The target was a DUF2442 domain-containing protein from Burkholderiales: MPIKARPFGCQEQFDWGADIHSVSYDGRLSIRVLRNRNRDDGIEVTFSQIDGFRLLDEVPLAEYWIAEDFPSGYPVLEVFDGGWAKEETARLGYTEQQREWMIVTAGACVSVFSKHEPEIHDAVWPAKV

The starting design was a 65-residue minibinder: NRPRLIYAVKKEIERIKDRFFRIKPVLEYYWKVEGEISKEQYKKALNKFYQKSIVLINLELELLQ

Here is the predicted structure of the unmutated complex.
């Protein structure tokens, strides 16, 4: 299992009730993650530049979850070996591996290609009902 | 509005169950077909997803209390 990842920018582990509040793009990609779907607080993860992103549920990402020692509970990860970045780098013939980021919740995961580290900050938004 | 809440909770529980039943054959594939994980790793992963499903279902049911 060659996929390796590490937590980035948030050392707090969220529980399994964490949820994607929203994903928005206006030249910058912003992902809002609730600490739990019944709370109004969480983190906002912002990428100033991206080369692409995808939003998938956990099933098509099974190869990540079965990887040995894959970090659990952290909302933001950098994948530094294997994964989507390795596949796309090989497919496109790039000489350097793209940087892959994951924003992880229980049911959905946003994966991002960006050469820049995201900005992460705590935030509060109206609770979803 | 309680009827909309009950409907939303039921829909989410259905989604949680569906994800578990869909992940199981994927894990079996990695064990039995590709040999990427051992039988022990398969059992551990399957149990992890099962326990996660139980926790998530209970969180949904708490919304009705």
């Amino acid at each position: 299992m060659p996929i390796k990842a590490r937590p980035f920018g948030c050392q707090e582990q969220f529980d399994w009730g964490a949820d994607i509040h929203s994903v928005s793009y206006d030249g910058r990609l912003s992902i809002r993650v609730l600490r739990n779907r019944n709370r109004d607080d969480g983190i906002e993860v912002t990428f100033s530049q991206i080369d692409g992103f995808r939003l998938l549920d956990e099933v098509p990402l099974a190869e990540y979850w079965i990887a040995e020692d894959f970090p659990s509970g952290y909302p933001v990860l950098e994948v530094f070996d294997g994964g989507w970045a390795k596949e796309e780098t090989a497919r496109l013939g790039y000489t350097e591996q793209q940087r892959e980021w994951m924003i992880v919740t229980a049911g959905a995961c946003v994966s991002v290609f960006s050469k820049h580290e995201p900005e992460i900050h705590d935030a509060v938004w109206p609770a979803k009902v | 509005n309680r009827p909309r809440l009950i409907y939303a909770v039921k829909k989410e529980i259905e989604r949680i169950k569906d994800r578990f039943f869909r992940i199981k054959p994927v894990l079996e594939y990695y064990w039995k077909v590709e040999g990427e994980i051992s039988k022990e790793q398969y059992k551990k992963a399957l149990n992890k997803f099962y326990q996660k499903s139980i926790v998530l279902i209970n969180l949904e049911l708490e919304l009705l209390q």

The site combined a short target helix (Ala62, Glu63, Trp65, Ile66), the acidic pair Asp57 and Glu58 beside Val59, and loops bearing Trp16, Arg37 and Ala106. The binder's first helix ran from the acidic pair along the target helix, while its second lay across Trp65, Glu58 and the loops. All structures and outcomes here were computed, not measured at the bench.

After Arg19Leu/Leu56Lys, the predicted affinity was lower, and the starting design remained the parent sequence. Binder Arg19 had formed a salt bridge with target Glu58, and Leu56 had rested against target Trp16 and Ala106. The candidate could not be placed reliably, but losing a charge pair or putting charge on a nonpolar patch could each have hurt.

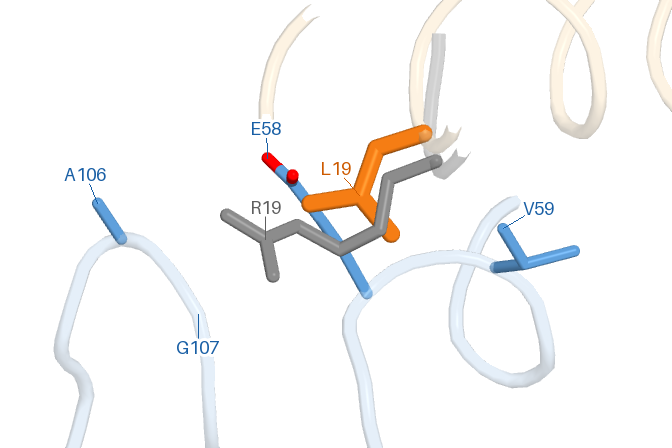
Arg19Leu, with the old side chain gray, the new one orange, and target Glu58, Val59, Ala106 and Gly107 blue. In every panel, a dashed line is a polar contact in that particular model; the text counts only contacts that most of the models share.

Predicted binding by the Arg19Ser/Ile23Leu candidate trailed far behind that of the parent sequence. Serine could not replace the salt bridge to target Glu58, and leucine reshaped a first-helix side chain that had sat on target Val59 and Ala62. No dependable pose emerged, and the two effects could not be separated.

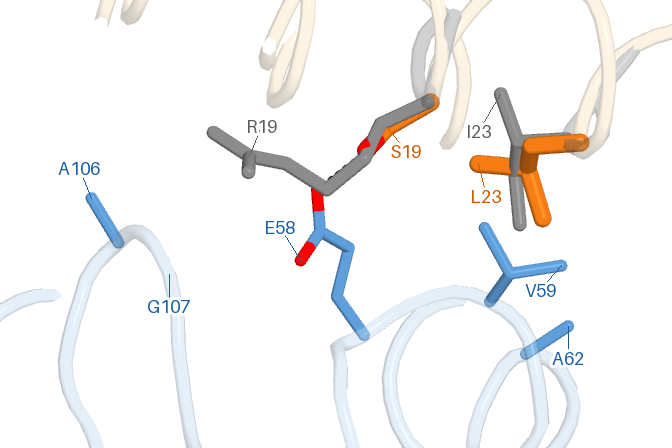
Arg19Ser/Ile23Leu near target Glu58, Val59 and Ala62.

Arg22Ala/Phe49Tyr was predicted to reduce binding sharply. In the first helix, Arg22 had paired with target Asp57 and leaned on Val59; in the second, Phe49 had lain against target Glu58 and Trp65. With the complex left uncertain, either the missing charge or the added hydroxyl might have been responsible.

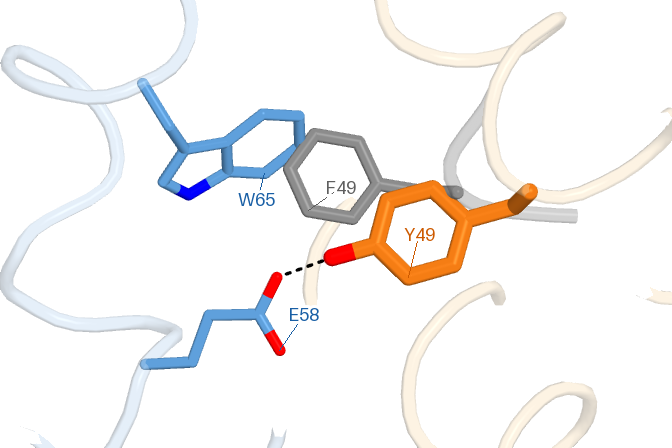
Phe49Tyr beside target Glu58 and Trp65.

With Ile23Met, the modelled grip on the target tightened. Methionine kept isoleucine's contacts with target Val59 and Ala62 and also reached Glu58, although binder Glu60 stopped packing against target Arg37. A longer, unbranched chain probably followed this surface better. This candidate became the parent sequence.

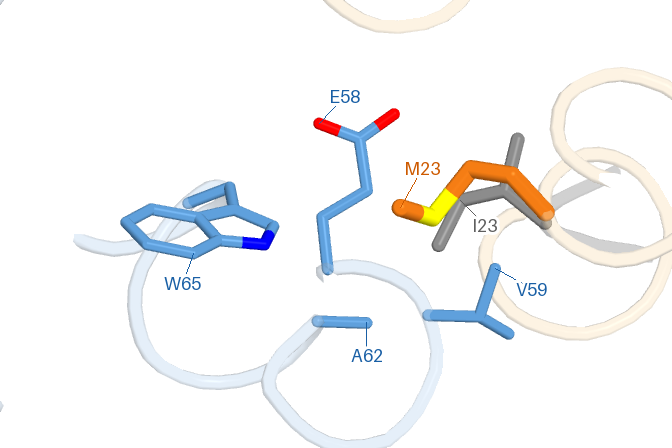
Ile23Met with target Glu58, Val59, Ala62 and Trp65.

The Tyr29Arg/Tyr30Phe candidate was predicted to perform on par with the parent sequence and was not kept. Binder position 29 made no lasting contact either way. Phe30 retained tyrosine's contacts with target Glu63 and Ile66 and added Ala62, suggesting that the hydroxyl was dispensable.

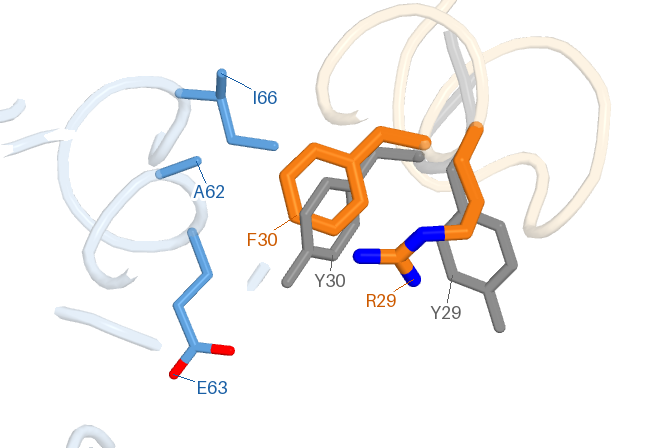
Tyr29Arg/Tyr30Phe with target Ala62, Glu63 and Ile66.

After Met23Tyr, the computed affinity was much lower. The ring touched target Val59, Ala62 and Trp65 but gave up Glu58. Binder Arg19 also lost target Glu58, and Phe49 lost Trp65, while binder Lys48 gained target Trp16 and Ser72. The rigid ring seemed to unsettle its neighbours.

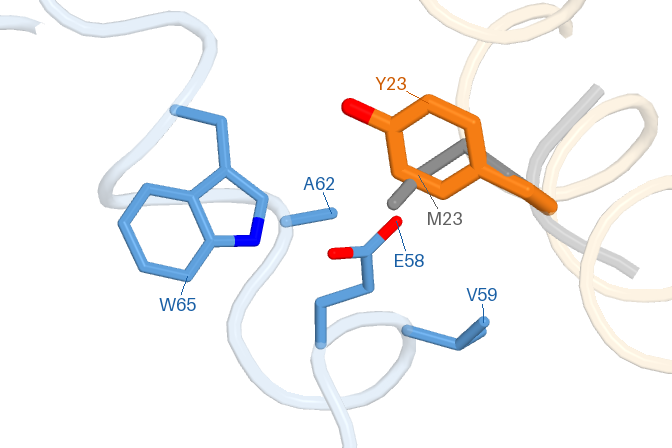
Met23Tyr among target Glu58, Val59, Ala62 and Trp65.

Modelled binding by Met23Leu/Lys52Val fell far short of the parent sequence's. Besides replacing the methionine, it removed a second-helix lysine that had lain against target Trp16 and Ala106 and paired with Glu58. Valine offered neither that reach nor that charge, though no trustworthy structure showed which change mattered.

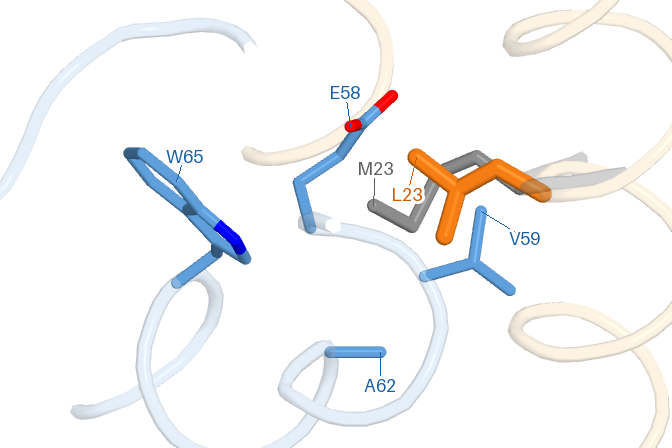
Met23Leu near target Glu58, Val59, Ala62 and Trp65.

For Gln51Val/Lys52Leu, the prediction was a large loss of binding, with no settled pose. Both original residues had touched target Trp16. Leucine could mimic lysine's hydrocarbon stem but not its bridge to target Glu58, a plausible cost, although the change at binder position 51 may have contributed.

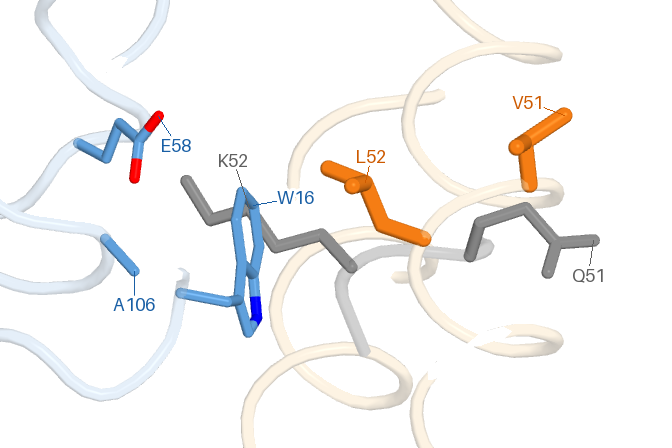
Gln51Val/Lys52Leu with target Trp16, Glu58 and Ala106.

The predicted grip of the Met23Phe/Phe49Trp candidate loosened. Like tyrosine before it, binder Phe23 exchanged target Glu58 for Trp65. Binder Trp49 kept contact with both and added a hydrogen bond to Glu58. Two enlarged side chains may have crowded the same patch.

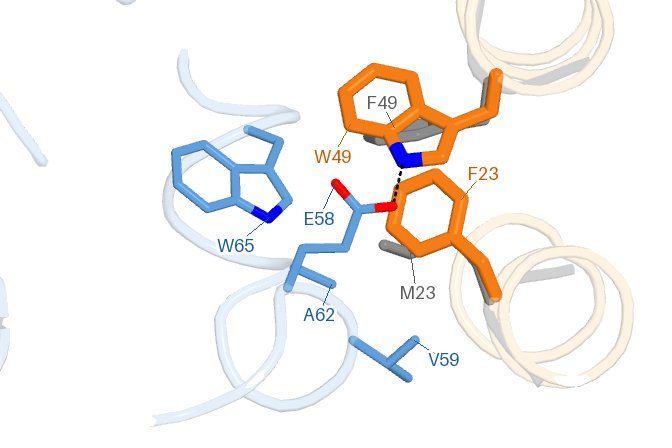
Met23Phe/Phe49Trp with target Glu58, Val59, Ala62 and Trp65.

Phe49Met performed worse than the parent sequence in the prediction. Where the ring had covered target Glu58 and Trp65, methionine only grazed Glu58. Binder Arg19 lost its salt bridge as well, though Lys48 gained a hydrogen bond to target Ser72. This spot apparently preferred a flat aromatic face.

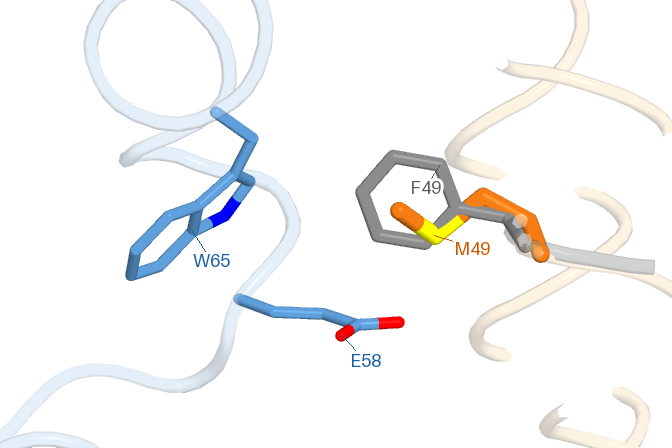
Phe49Met beside target Glu58 and Trp65.

After Arg22Gly, the expected affinity was far lower, and the binder could not be positioned with confidence. This single change removed the side chain that had engaged target Asp57 and Val59. Glycine also tends to destabilize helices, so the cost may have gone beyond the salt bridge.

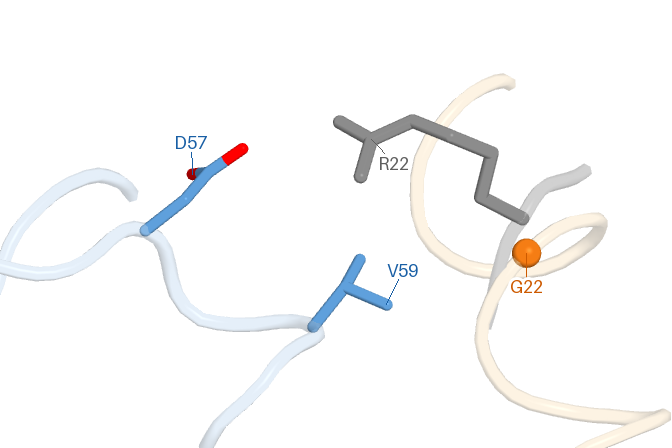
Arg22Gly next to target Asp57 and Val59.

Computed binding by Ile37Arg/Leu56His lagged far behind that of the parent sequence. Ile37, in the binder's connecting loop, had touched target Ile66, and Leu56 had touched target Ala106. Polar replacements presumably suited these nonpolar partners poorly, but there was no reliable pose to confirm it.

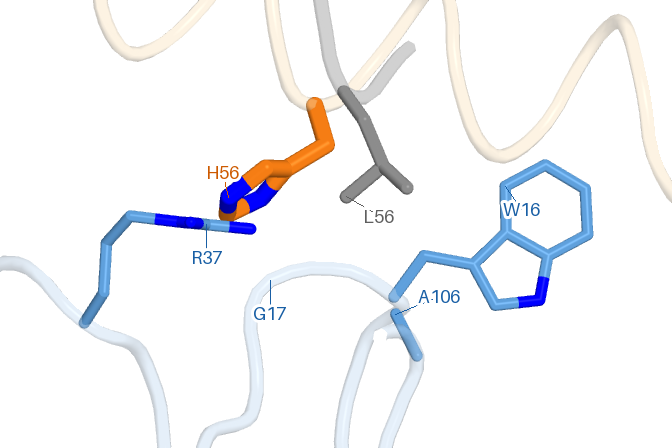
Leu56His, laid onto the earlier design's pose, with target Trp16, Gly17, Arg37 and Ala106.

Val26Tyr/Leu27Phe was predicted to reduce binding. In the first helix, Tyr26 added target Val59 to valine's contact with Ala62, and Phe27 met target Ala62, Trp65 and Ile66, where leucine had merely brushed Ile66. Further contacts appeared elsewhere, so the contacts did not explain the decline.

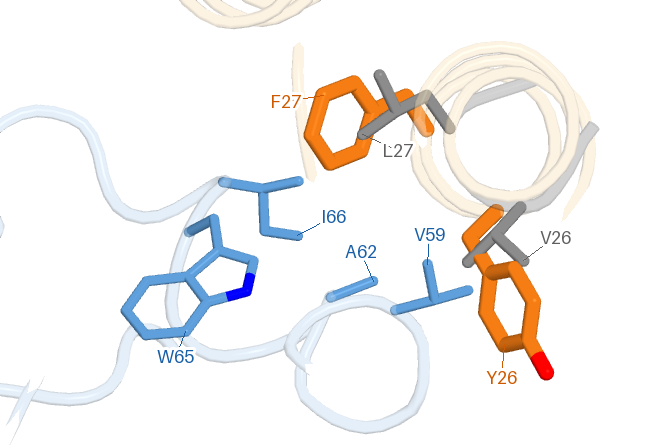
Val26Tyr/Leu27Phe with target Val59, Ala62, Trp65 and Ile66.

With Gln41Arg/Leu56Met, the computed grip tightened, and both second-helix changes were carried forward. Gln41 had lacked a steady partner, whereas arginine hydrogen-bonded to the backbone of target Ile66. Met56 preserved the nonpolar contact with target Ala106, and binder Arg19 moved its salt bridge from target Glu58 to Asp57. The new hydrogen bond may have helped, but neither change was tested alone.

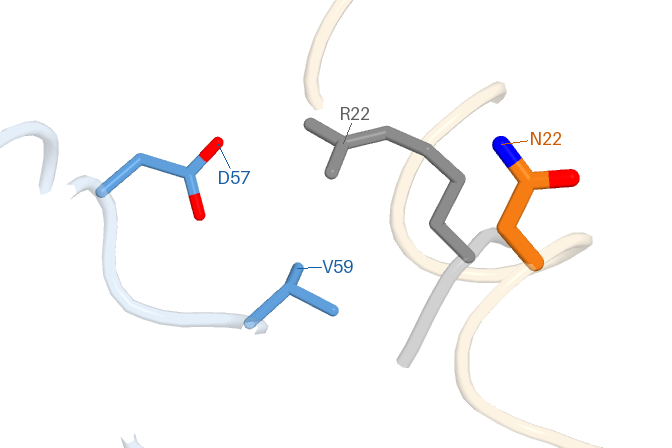
Arg22Asn, laid onto the earlier design's pose, with target Asp57 and Val59.

That change at position 22 belonged to Arg22Asn/Leu27Trp, which was tried just before Gln41Arg/Leu56Met and was predicted to perform far worse than the Ile23Met parent sequence. Asparagine was too short and uncharged to preserve the salt bridge to target Asp57, and tryptophan added bulk where leucine had only skimmed target Ile66. Without a credible pose, neither could be singled out.

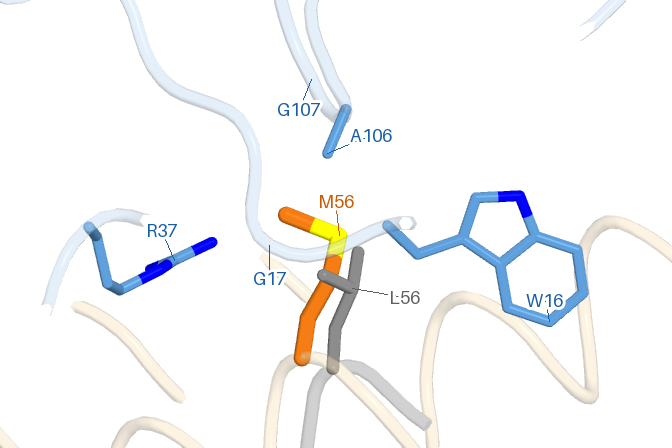
Leu56Met with target Trp16, Gly17, Arg37, Ala106 and Gly107.

After Arg41Leu/Leu63Lys, made on the parent sequence that now carried Arg41 and Met56, the predicted affinity was higher. Leu41 gave up the backbone hydrogen bond, but binder Lys63 reached target Asn38, where leucine had made no steady contact. Binder Leu59 gained target Arg37, while Arg19 lost target Asp57. Gains near the end of the second helix may have outweighed the losses, and both changes were kept.

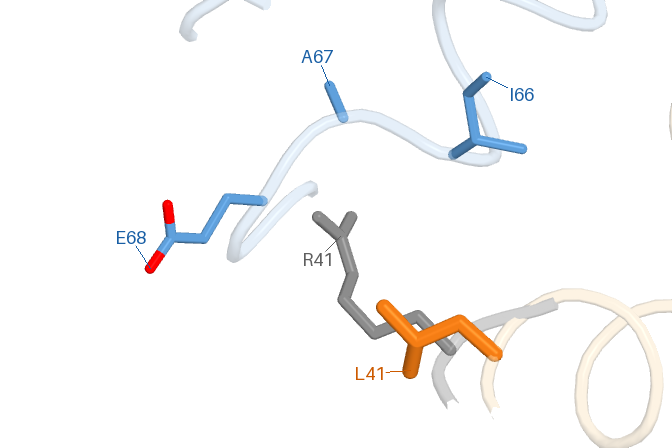
Arg41Leu near target Ile66, Ala67 and Glu68.

Predicted binding by Leu41Arg/Ala45Leu surpassed that of the parent sequence, which it replaced. Neither old residue had held a steady contact. The restored arginine hydrogen-bonded to the backbone of target Ile66 and Ala67, and Leu45 settled against Ile66. Together they probably secured the start of the binder's second helix.

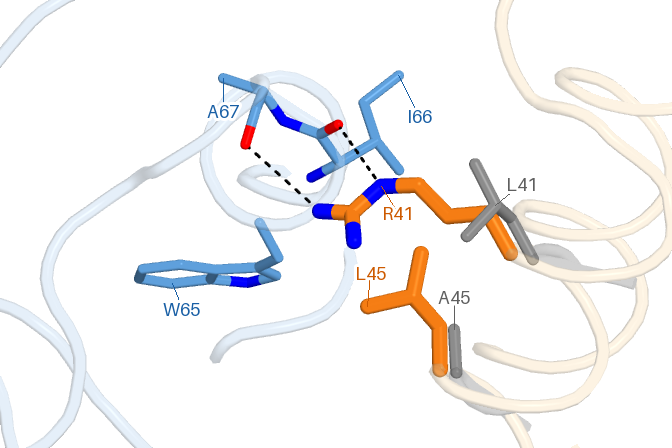
Leu41Arg/Ala45Leu with target Trp65, Ile66 and Ala67.

Tyr30Phe/Glu36Arg was predicted to leave binding about the same and was not kept. Phe30 again added target Ala62. In the binder's loop, Arg36 kept target Ile66 and traded Met1 for a salt bridge with Glu63, while binder Arg19 regained target Asp57. The extra charge pairs brought no evident benefit.

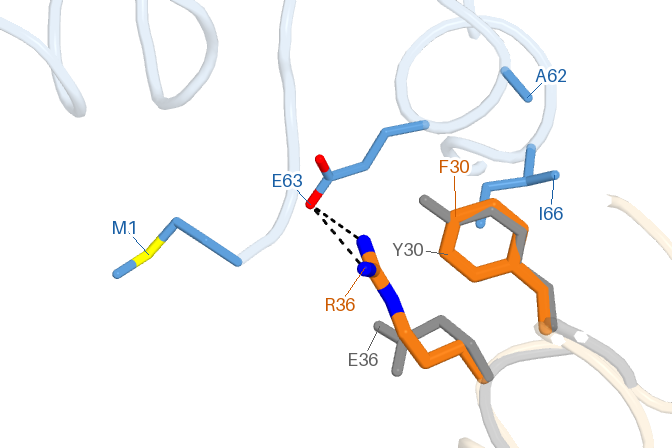
Tyr30Phe/Glu36Arg with target Met1, Ala62, Glu63 and Ile66.

The best design carried Ile23Met/Gln41Arg/Ala45Leu/Leu56Met/Leu63Lys, had a confidently modelled interface, and was predicted to bind far better than the start: NRPRLIYAVKKEIERIKDRFFRMKPVLEYYWKVEGEISKERYKKLLNKFYQKSIVMINLELEKLQ

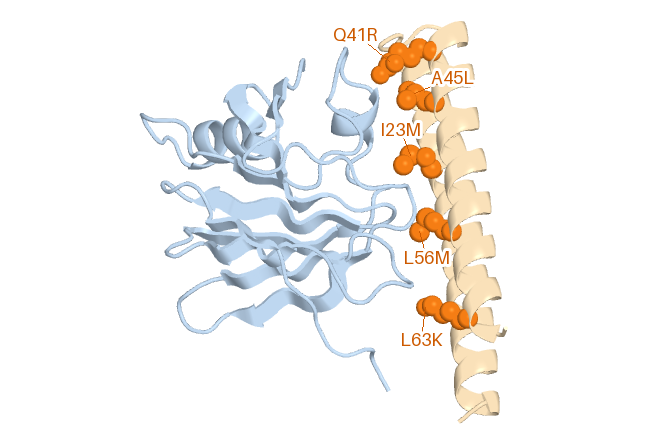
The final complex, with the target pale blue, the binder pale orange, and side chains that differ from the start as orange spheres.

The predictions favored a binder that met target Asp57 and Glu58 with long, positively charged side chains. The evidence was most direct for binder Arg22; replacing Arg19 or Lys52 also fared badly, but always alongside another change. Beside these charges, they favored a flexible methionine at binder position 23 and phenylalanine at 49, against target Val59, Glu58 and Trp65.

Around target Ile66, the favored arrangement was binder Ile37, Leu45 and either tyrosine or phenylalanine at 30, with Arg41 reaching the target backbone. Farther along, it placed a nonpolar residue at binder position 56 against target Ala106, and Lys63 against target Asn38, though all these preferences came from paired changes. The predictions argued against shortening the basic side chains, adding aromatic bulk at binder positions 23, 26 and 27, or putting polar residues at 37 and 56. Additional contacts alone did not guarantee better predicted binding.